Interviewer: The target is the toxin component of a toxin-antitoxin system.

Target sequence: MTYRVDLAFRVEESLANLPGKGQQEIFETIAAALVRPDSWPPPGGRHGAFYWGPRSWVAFAAYLDGIEVYDMGWAG

Starting minibinder: SRSPVERAPANGFSLGQAKRLRDFFRRALEEAEDDPEAREAVISLGMAIMRFLFGGFESDEETLEEVREFLRD

Co-folded model of the target and the binder:
């Protein structure tokens, strides 16, 4: 089974408005979640889990073949 | 011609920050080395990041090669 990760357009748009440090911290938060697959949200759309960094969070939607990051926040 | 790795990143993201992100991704791949699904997900994230930071890639195969080159350095 191939498992994909996609960034929603809204997330890419939000990232473009962050300074590079914010972009870096968001990407690190996503990657930290991905190396823990037993913590991924169950499939079923945008009712997924939030994953937290020191000043950041991301929201995942799960599908049978992947995860979509559909929202994020950075407090820096 | 310049390689994509040597291109300037998107606004607000320096080349030095991109190299730090590379090091973080190397560690994530090492942490997931015994879990092919997690490794594939991390690589897929890398492809999305490369498209966001550098743009201009025409195919998934081209983007994946850029992720591999990024991680190789």
């Amino acid at each position: 089974m191939t498992y994909r990760v996609d960034l929603a357009f809204r997330v890419e748009e939000s990232l473009a408005n962050l300074p590079g440090k914010g972009q870096q911290e968001i990407f690190e938060t996503i990657a930290a979640a991905l190396v823990r697959p037993d913590s991924w949200p169950p499939p079923g759309g945008r009712h997924g889990a939030f994953y937290w960094g020191p000043r950041s969070w991301v929201a995942f939607a799960a599908y049978l073949d992947g995860i979509e990051v559909y929202d994020m926040g950075w407090a820096g | 011609s310049r390689s994509p790795v040597e291109r300037a990143p998107a606004n607000g993201f320096s080349l030095g920050q991109a190299k730090r992100l590379r090091d973080f991704f190397r560690r994530a791949l090492e942490e997931a080395e015994d879990d092919p699904e997690a490794r594939e997900a991390v690589i897929s994230l890398g492809m999305a990041i490369m498209r966001f930071l550098f743009g201009g890639f025409e195919s998934d195969e081209e983007t994946l090669e850029e992720v591999r080159e990024f991680l190789r350095d």

Designer: All structures and binding outcomes here are computed predictions, untested by experiment.

Interviewer: What does L45T, in the binder's third helix, do?

Designer: Predicted binding is far weaker. Binder L45 sits among target V5, I30, A31 and L34, whereas the threonine variant has no reliable bound arrangement. A shorter, polar side chain probably leaves that hydrophobic patch poorly filled. The starting design remains the incumbent.

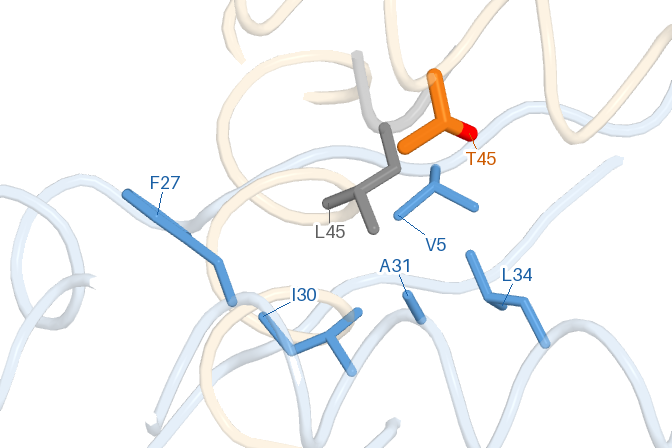
L45T is overlaid on the earlier pose, with the old side chain gray, the new one orange, and target V5, F27, I30, A31 and L34 blue. The close-ups each come from a single predicted structure, whose polar contacts are dashed; the discussion ignores those that don't recur across predictions.

Interviewer: And T63V, in the fourth helix?

Designer: The modelled interface improves, and this variant becomes the incumbent. Neither side chain makes lasting contact with the target, so contacts don't explain the gain. Replacing a hydroxyl with a methyl group may suit the binder's own packing.

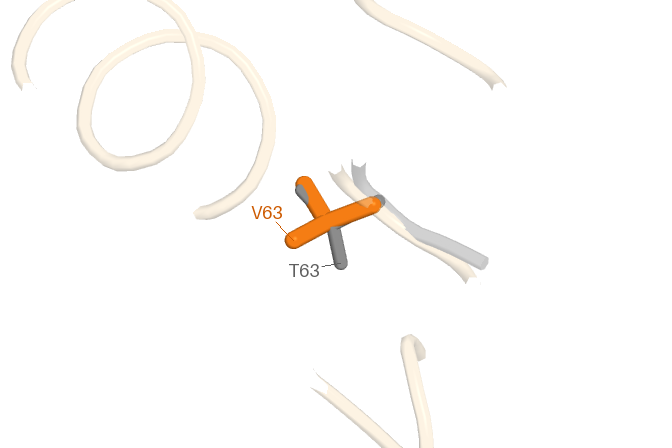
T63V is shown with no target residue near enough to draw.

Interviewer: How does F24W fare in the second helix?

Designer: It is predicted to be deleterious and is dropped. Tryptophan keeps phenylalanine's contacts with target E28 and A31 and adds A32. Elsewhere, target R4 gains a salt bridge with binder D60 but also comes near the positive binder R51. The larger ring may shift the binder into a less favorable fit.

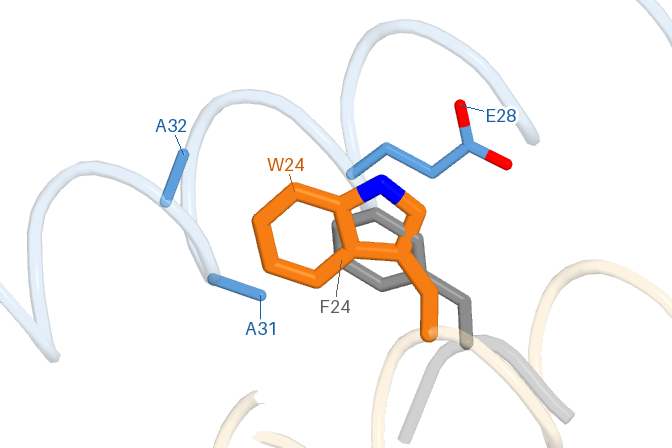
F24W appears beside target E28, A31 and A32.

Interviewer: What about A41M, in the third helix?

Designer: The modelled interface deteriorates, so alanine stays. It rests against target L34 and W40, while methionine also reaches Y3, V5, G66 and I67. More contact need not mean a better fit: a small residue here probably lets the helix lie close to the target.

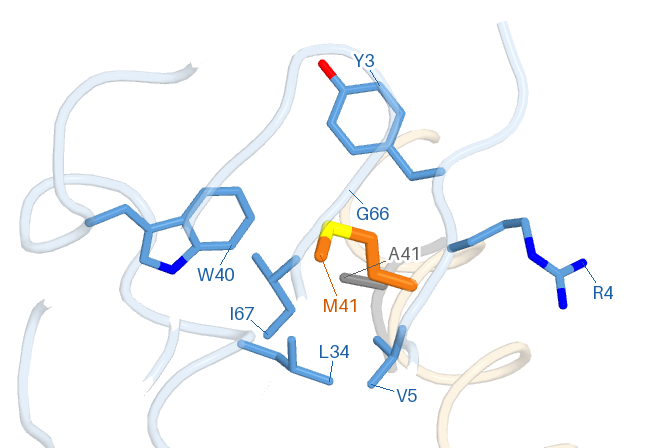
A41M is shown among target Y3, R4, V5, L34, W40, G66 and I67.

Interviewer: Further along that helix, what comes of F52I?

Designer: Predicted binding is weaker, and the incumbent stands. Phenylalanine spans target E12, L15, A16, Q23 and F27, but isoleucine retains only F27. Both are hydrophobic, so the reach and breadth of the ring seem to matter.

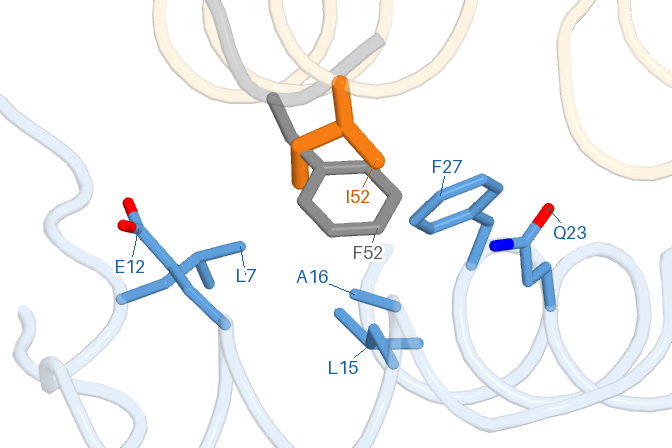
F52I is drawn with target L7, E12, L15, A16, Q23 and F27.

Interviewer: E31R reverses a charge in the second helix. What happens?

Designer: It is predicted to be neutral and isn't kept. Glutamate lies against target V35; arginine gives that up and approaches target R36, another positive residue. Any repulsion appears to cost little here.

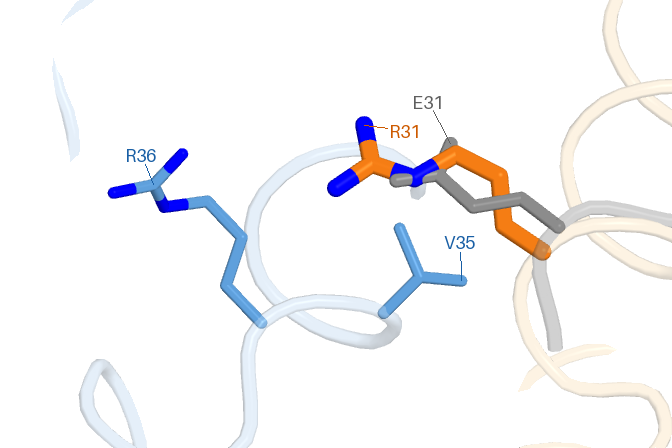
E31R appears near target V35 and R36.

Interviewer: What about N11Q/A38W, in the first and third helices?

Designer: The modelled interface deteriorates sharply, and both edits are discarded. In the incumbent, binder N11 forms a backbone-to-backbone hydrogen bond with target G20, and binder A38 touches target P37. The variant cannot be placed on the target with confidence. Tryptophan may be too bulky, or glutamine may disturb the local backbone, but their effects can't be separated.

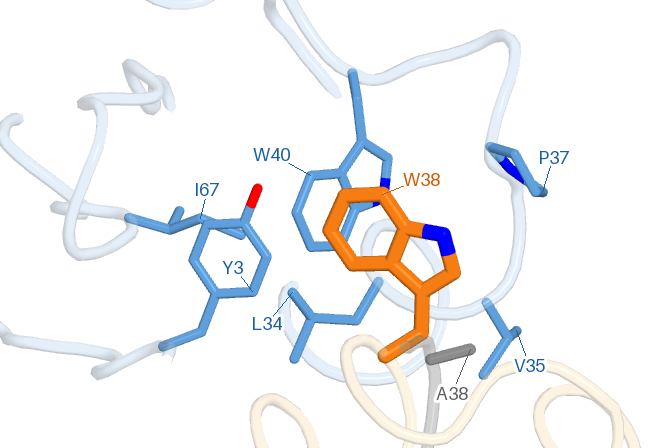
A38W is shown with target Y3, L34, V35, P37, W40 and I67.

Interviewer: And L45K/F52Q, both in the third helix?

Designer: Predicted binding is much weaker, so the incumbent holds. Leucine covers the patch around target V5 and L34, and phenylalanine the one around L15 and F27. With both replaced, no dependable complex emerges. Burying charged or polar groups against those surfaces is probably costly, though neither edit's share is isolated.

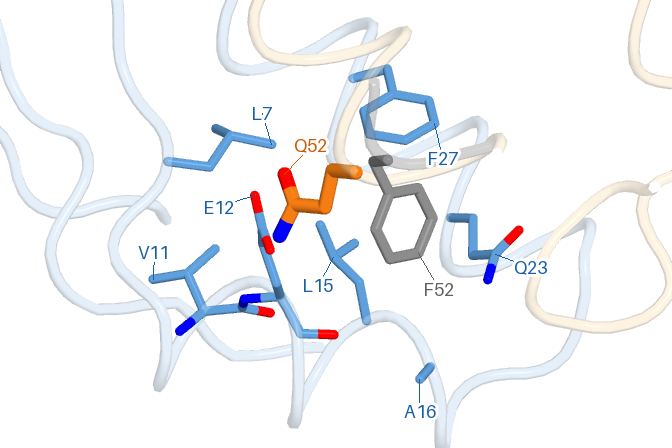
F52Q is overlaid on the earlier pose beside target L7, V11, E12, L15, A16, Q23 and F27.

Interviewer: What does E37R do, early in the third helix?

Designer: It is predicted to be beneficial and joins T63V in the incumbent. Glutamate only grazes target Y3 and W40, whereas arginine settles against W40. Binder E40 also gains packing with target T2. Arginine's long chain and flat, positive tip often suit aromatic rings, which may explain the gain.

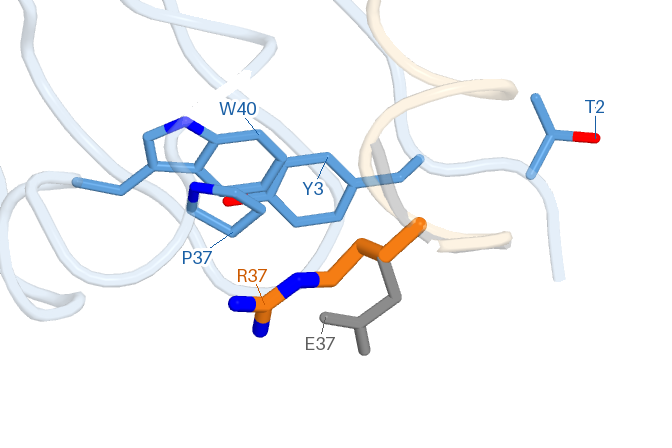
E37R appears with target T2, Y3, P37 and W40.

Interviewer: How about D35N/G46L, in a loop and the third helix?

Designer: Predicted binding is stronger, and both are carried forward. Binder residue 35 just brushes target P37 before and after, and residue 46 has no persistent target contact either way. Binder F25 now meets target A31, while binder E40 loses its packing with target T2. Leucine favors a helix more than glycine does and might steady the fold, but either edit could be responsible.

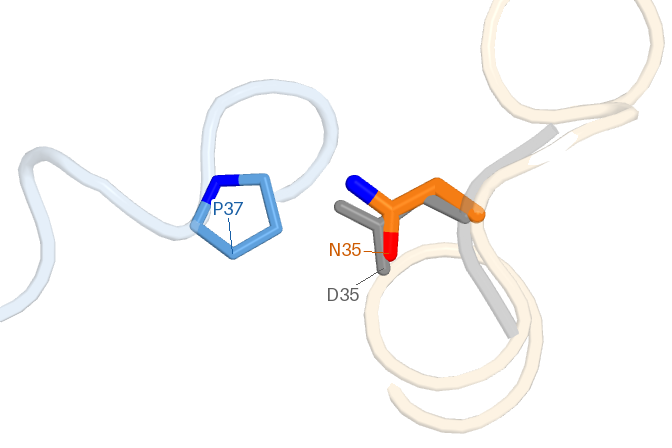
D35N is drawn beside target P37.

Interviewer: What follows from A48M, in the third helix?

Designer: It is predicted to be harmful, so alanine remains. Both side chains touch target L7. Binder S44 gains a hydrogen bond to the backbone of target Y3, but binder F13 loses target F27. The longer side chain may nudge the binder out of its former seat.

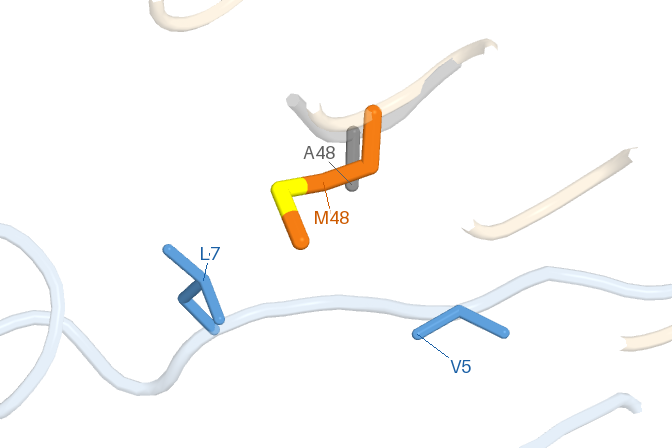
A48M is shown next to target V5 and L7.

Interviewer: And A38M, in the same helix?

Designer: Predicted binding is about the same, and the edit isn't adopted. Alanine here only skims target L34, V35 and W40, while methionine packs against V35 and P37. Binder F13 again loses target F27, so gain and loss may cancel.

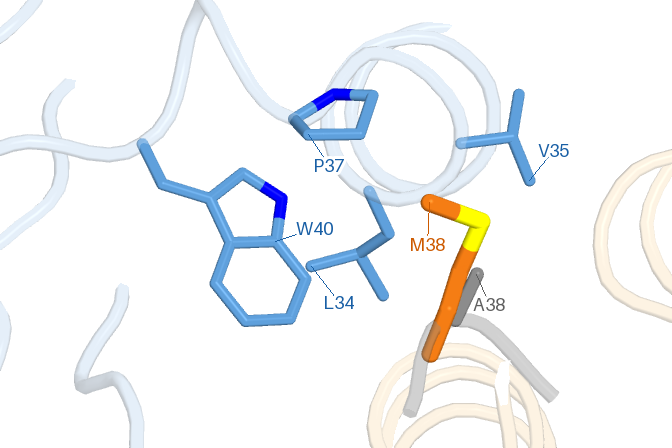
A38M appears among target L34, V35, P37 and W40.

Interviewer: What does A8F/P9V do in the first helix?

Designer: The modelled interface improves greatly, making this the incumbent. Neither position holds a stable target contact before or after, and binder F52 even loses target Q23, so the contacts offer no explanation. The pair might change how the first helix folds against the rest of the binder, but neither edit can be credited alone.

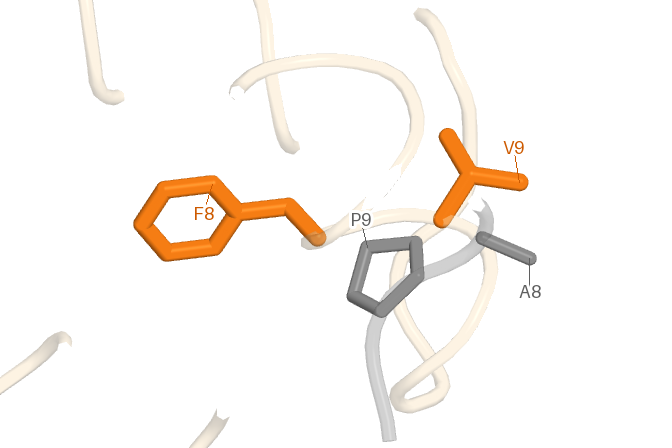
A8F/P9V is shown with the old binder overlaid on the new pose and no target residue close enough to draw.

Interviewer: What about I49Y, in the third helix?

Designer: It is predicted to be strongly deleterious and is rejected. Tyrosine keeps isoleucine's contact with target F27 and adds packing and a hydrogen bond with target Q23. Binder L45 also reaches target F27. However, binder F13 loses target Q23 and F27, and binder Q17 loses target Q24. The ring seems to displace useful neighbors.

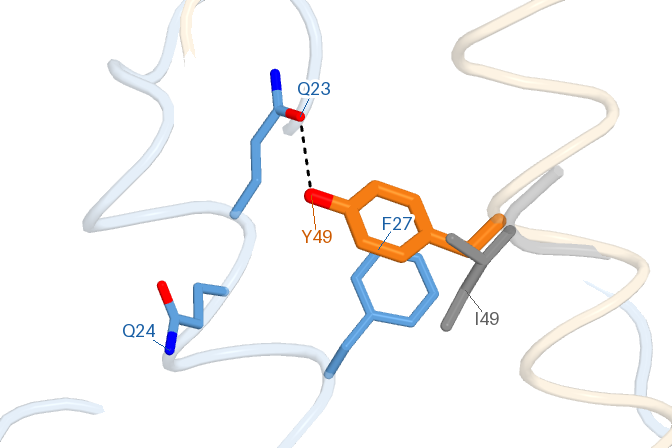
I49Y is drawn with target Q23, Q24 and F27.

Interviewer: How does L45M fare?

Designer: It is predicted to be harmless, but with no gain, leucine stays. Methionine keeps target V5, I30 and L34 and trades A31 for L7. Set beside threonine, this suggests that the patch needs a sizeable hydrophobic side chain, with some freedom of shape.

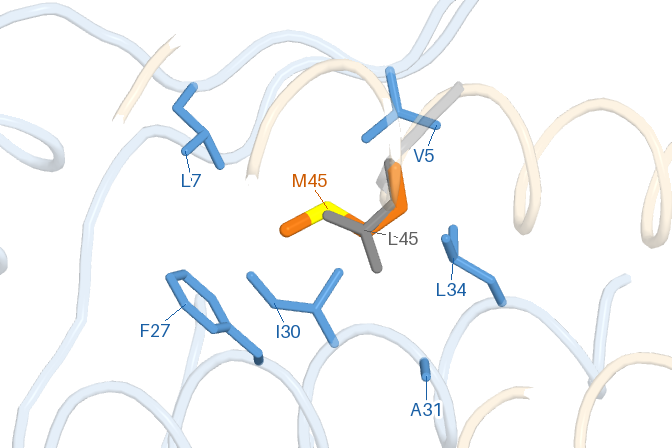
L45M appears among target V5, L7, F27, I30, A31 and L34.

Interviewer: And F24I/A48L, in the second and third helices?

Designer: Predicted binding is essentially unchanged, and the incumbent stays. Isoleucine keeps target E28 but loses A31. Leucine presses on target D6 and L7, where alanine only brushes V5 and L7. Binder F13, R20 and L21 lose their packing with target Q23, Q24 and F27, respectively. The edits may offset each other, so neither is shown to be neutral alone.

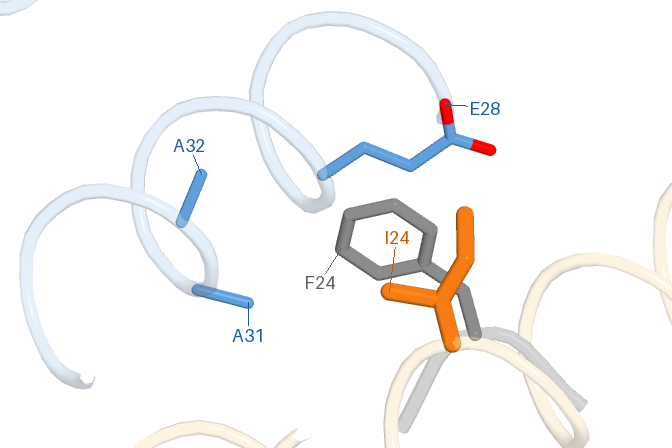
F24I is shown beside target E28, A31 and A32.

Interviewer: Which design is best overall?

Designer: The one carrying A8F/P9V/D35N/E37R/G46L/T63V. Its predicted binding is far stronger than the starting design's, and its interface is modelled with confidence.

Final sequence: SRSPVERFVANGFSLGQAKRLRDFFRRALEEAEDNPRAREAVISLLMAIMRFLFGGFESDEEVLEEVREFLRD

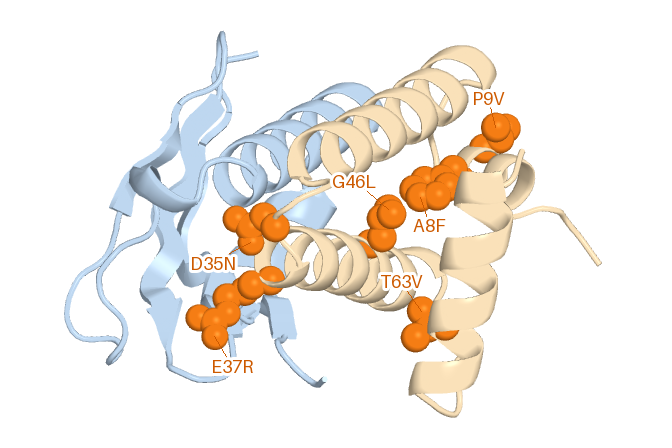
The whole final complex shows the target in pale blue and the binder in pale orange, with side chains that differ from the start as orange spheres.

Interviewer: What does this target want from a binder?

Designer: The predictions favor a hydrophobic center on the binder's third helix. That means leucine or methionine at 45 for target V5, I30 and L34, phenylalanine at 52 for target L15, A16 and F27, and isoleucine at 49 for target F27. Binder F13 and L21 also cover target F27, while binder F24 and F25 meet target A31.

Around that center, they favor arginine at binder 37 against target Y3 and W40. In the best model, binder E40 and S44 hydrogen-bond to the target backbone at T2, Y3 and V5, and binder R20 forms a salt bridge with target E28, though no variant edits those binder positions. Away from the target, valine at 63 is favored, as are the pairs A8F/P9V and D35N/G46L, perhaps because they support the fold.

The predictions disfavor a small polar residue at binder 45, isoleucine in place of the ring at 52, and the added bulk of F24W, A41M, A48M or I49Y. Each of those larger residues brings new contacts yet weakens predicted binding, so judge an edit by the fit of the whole interface.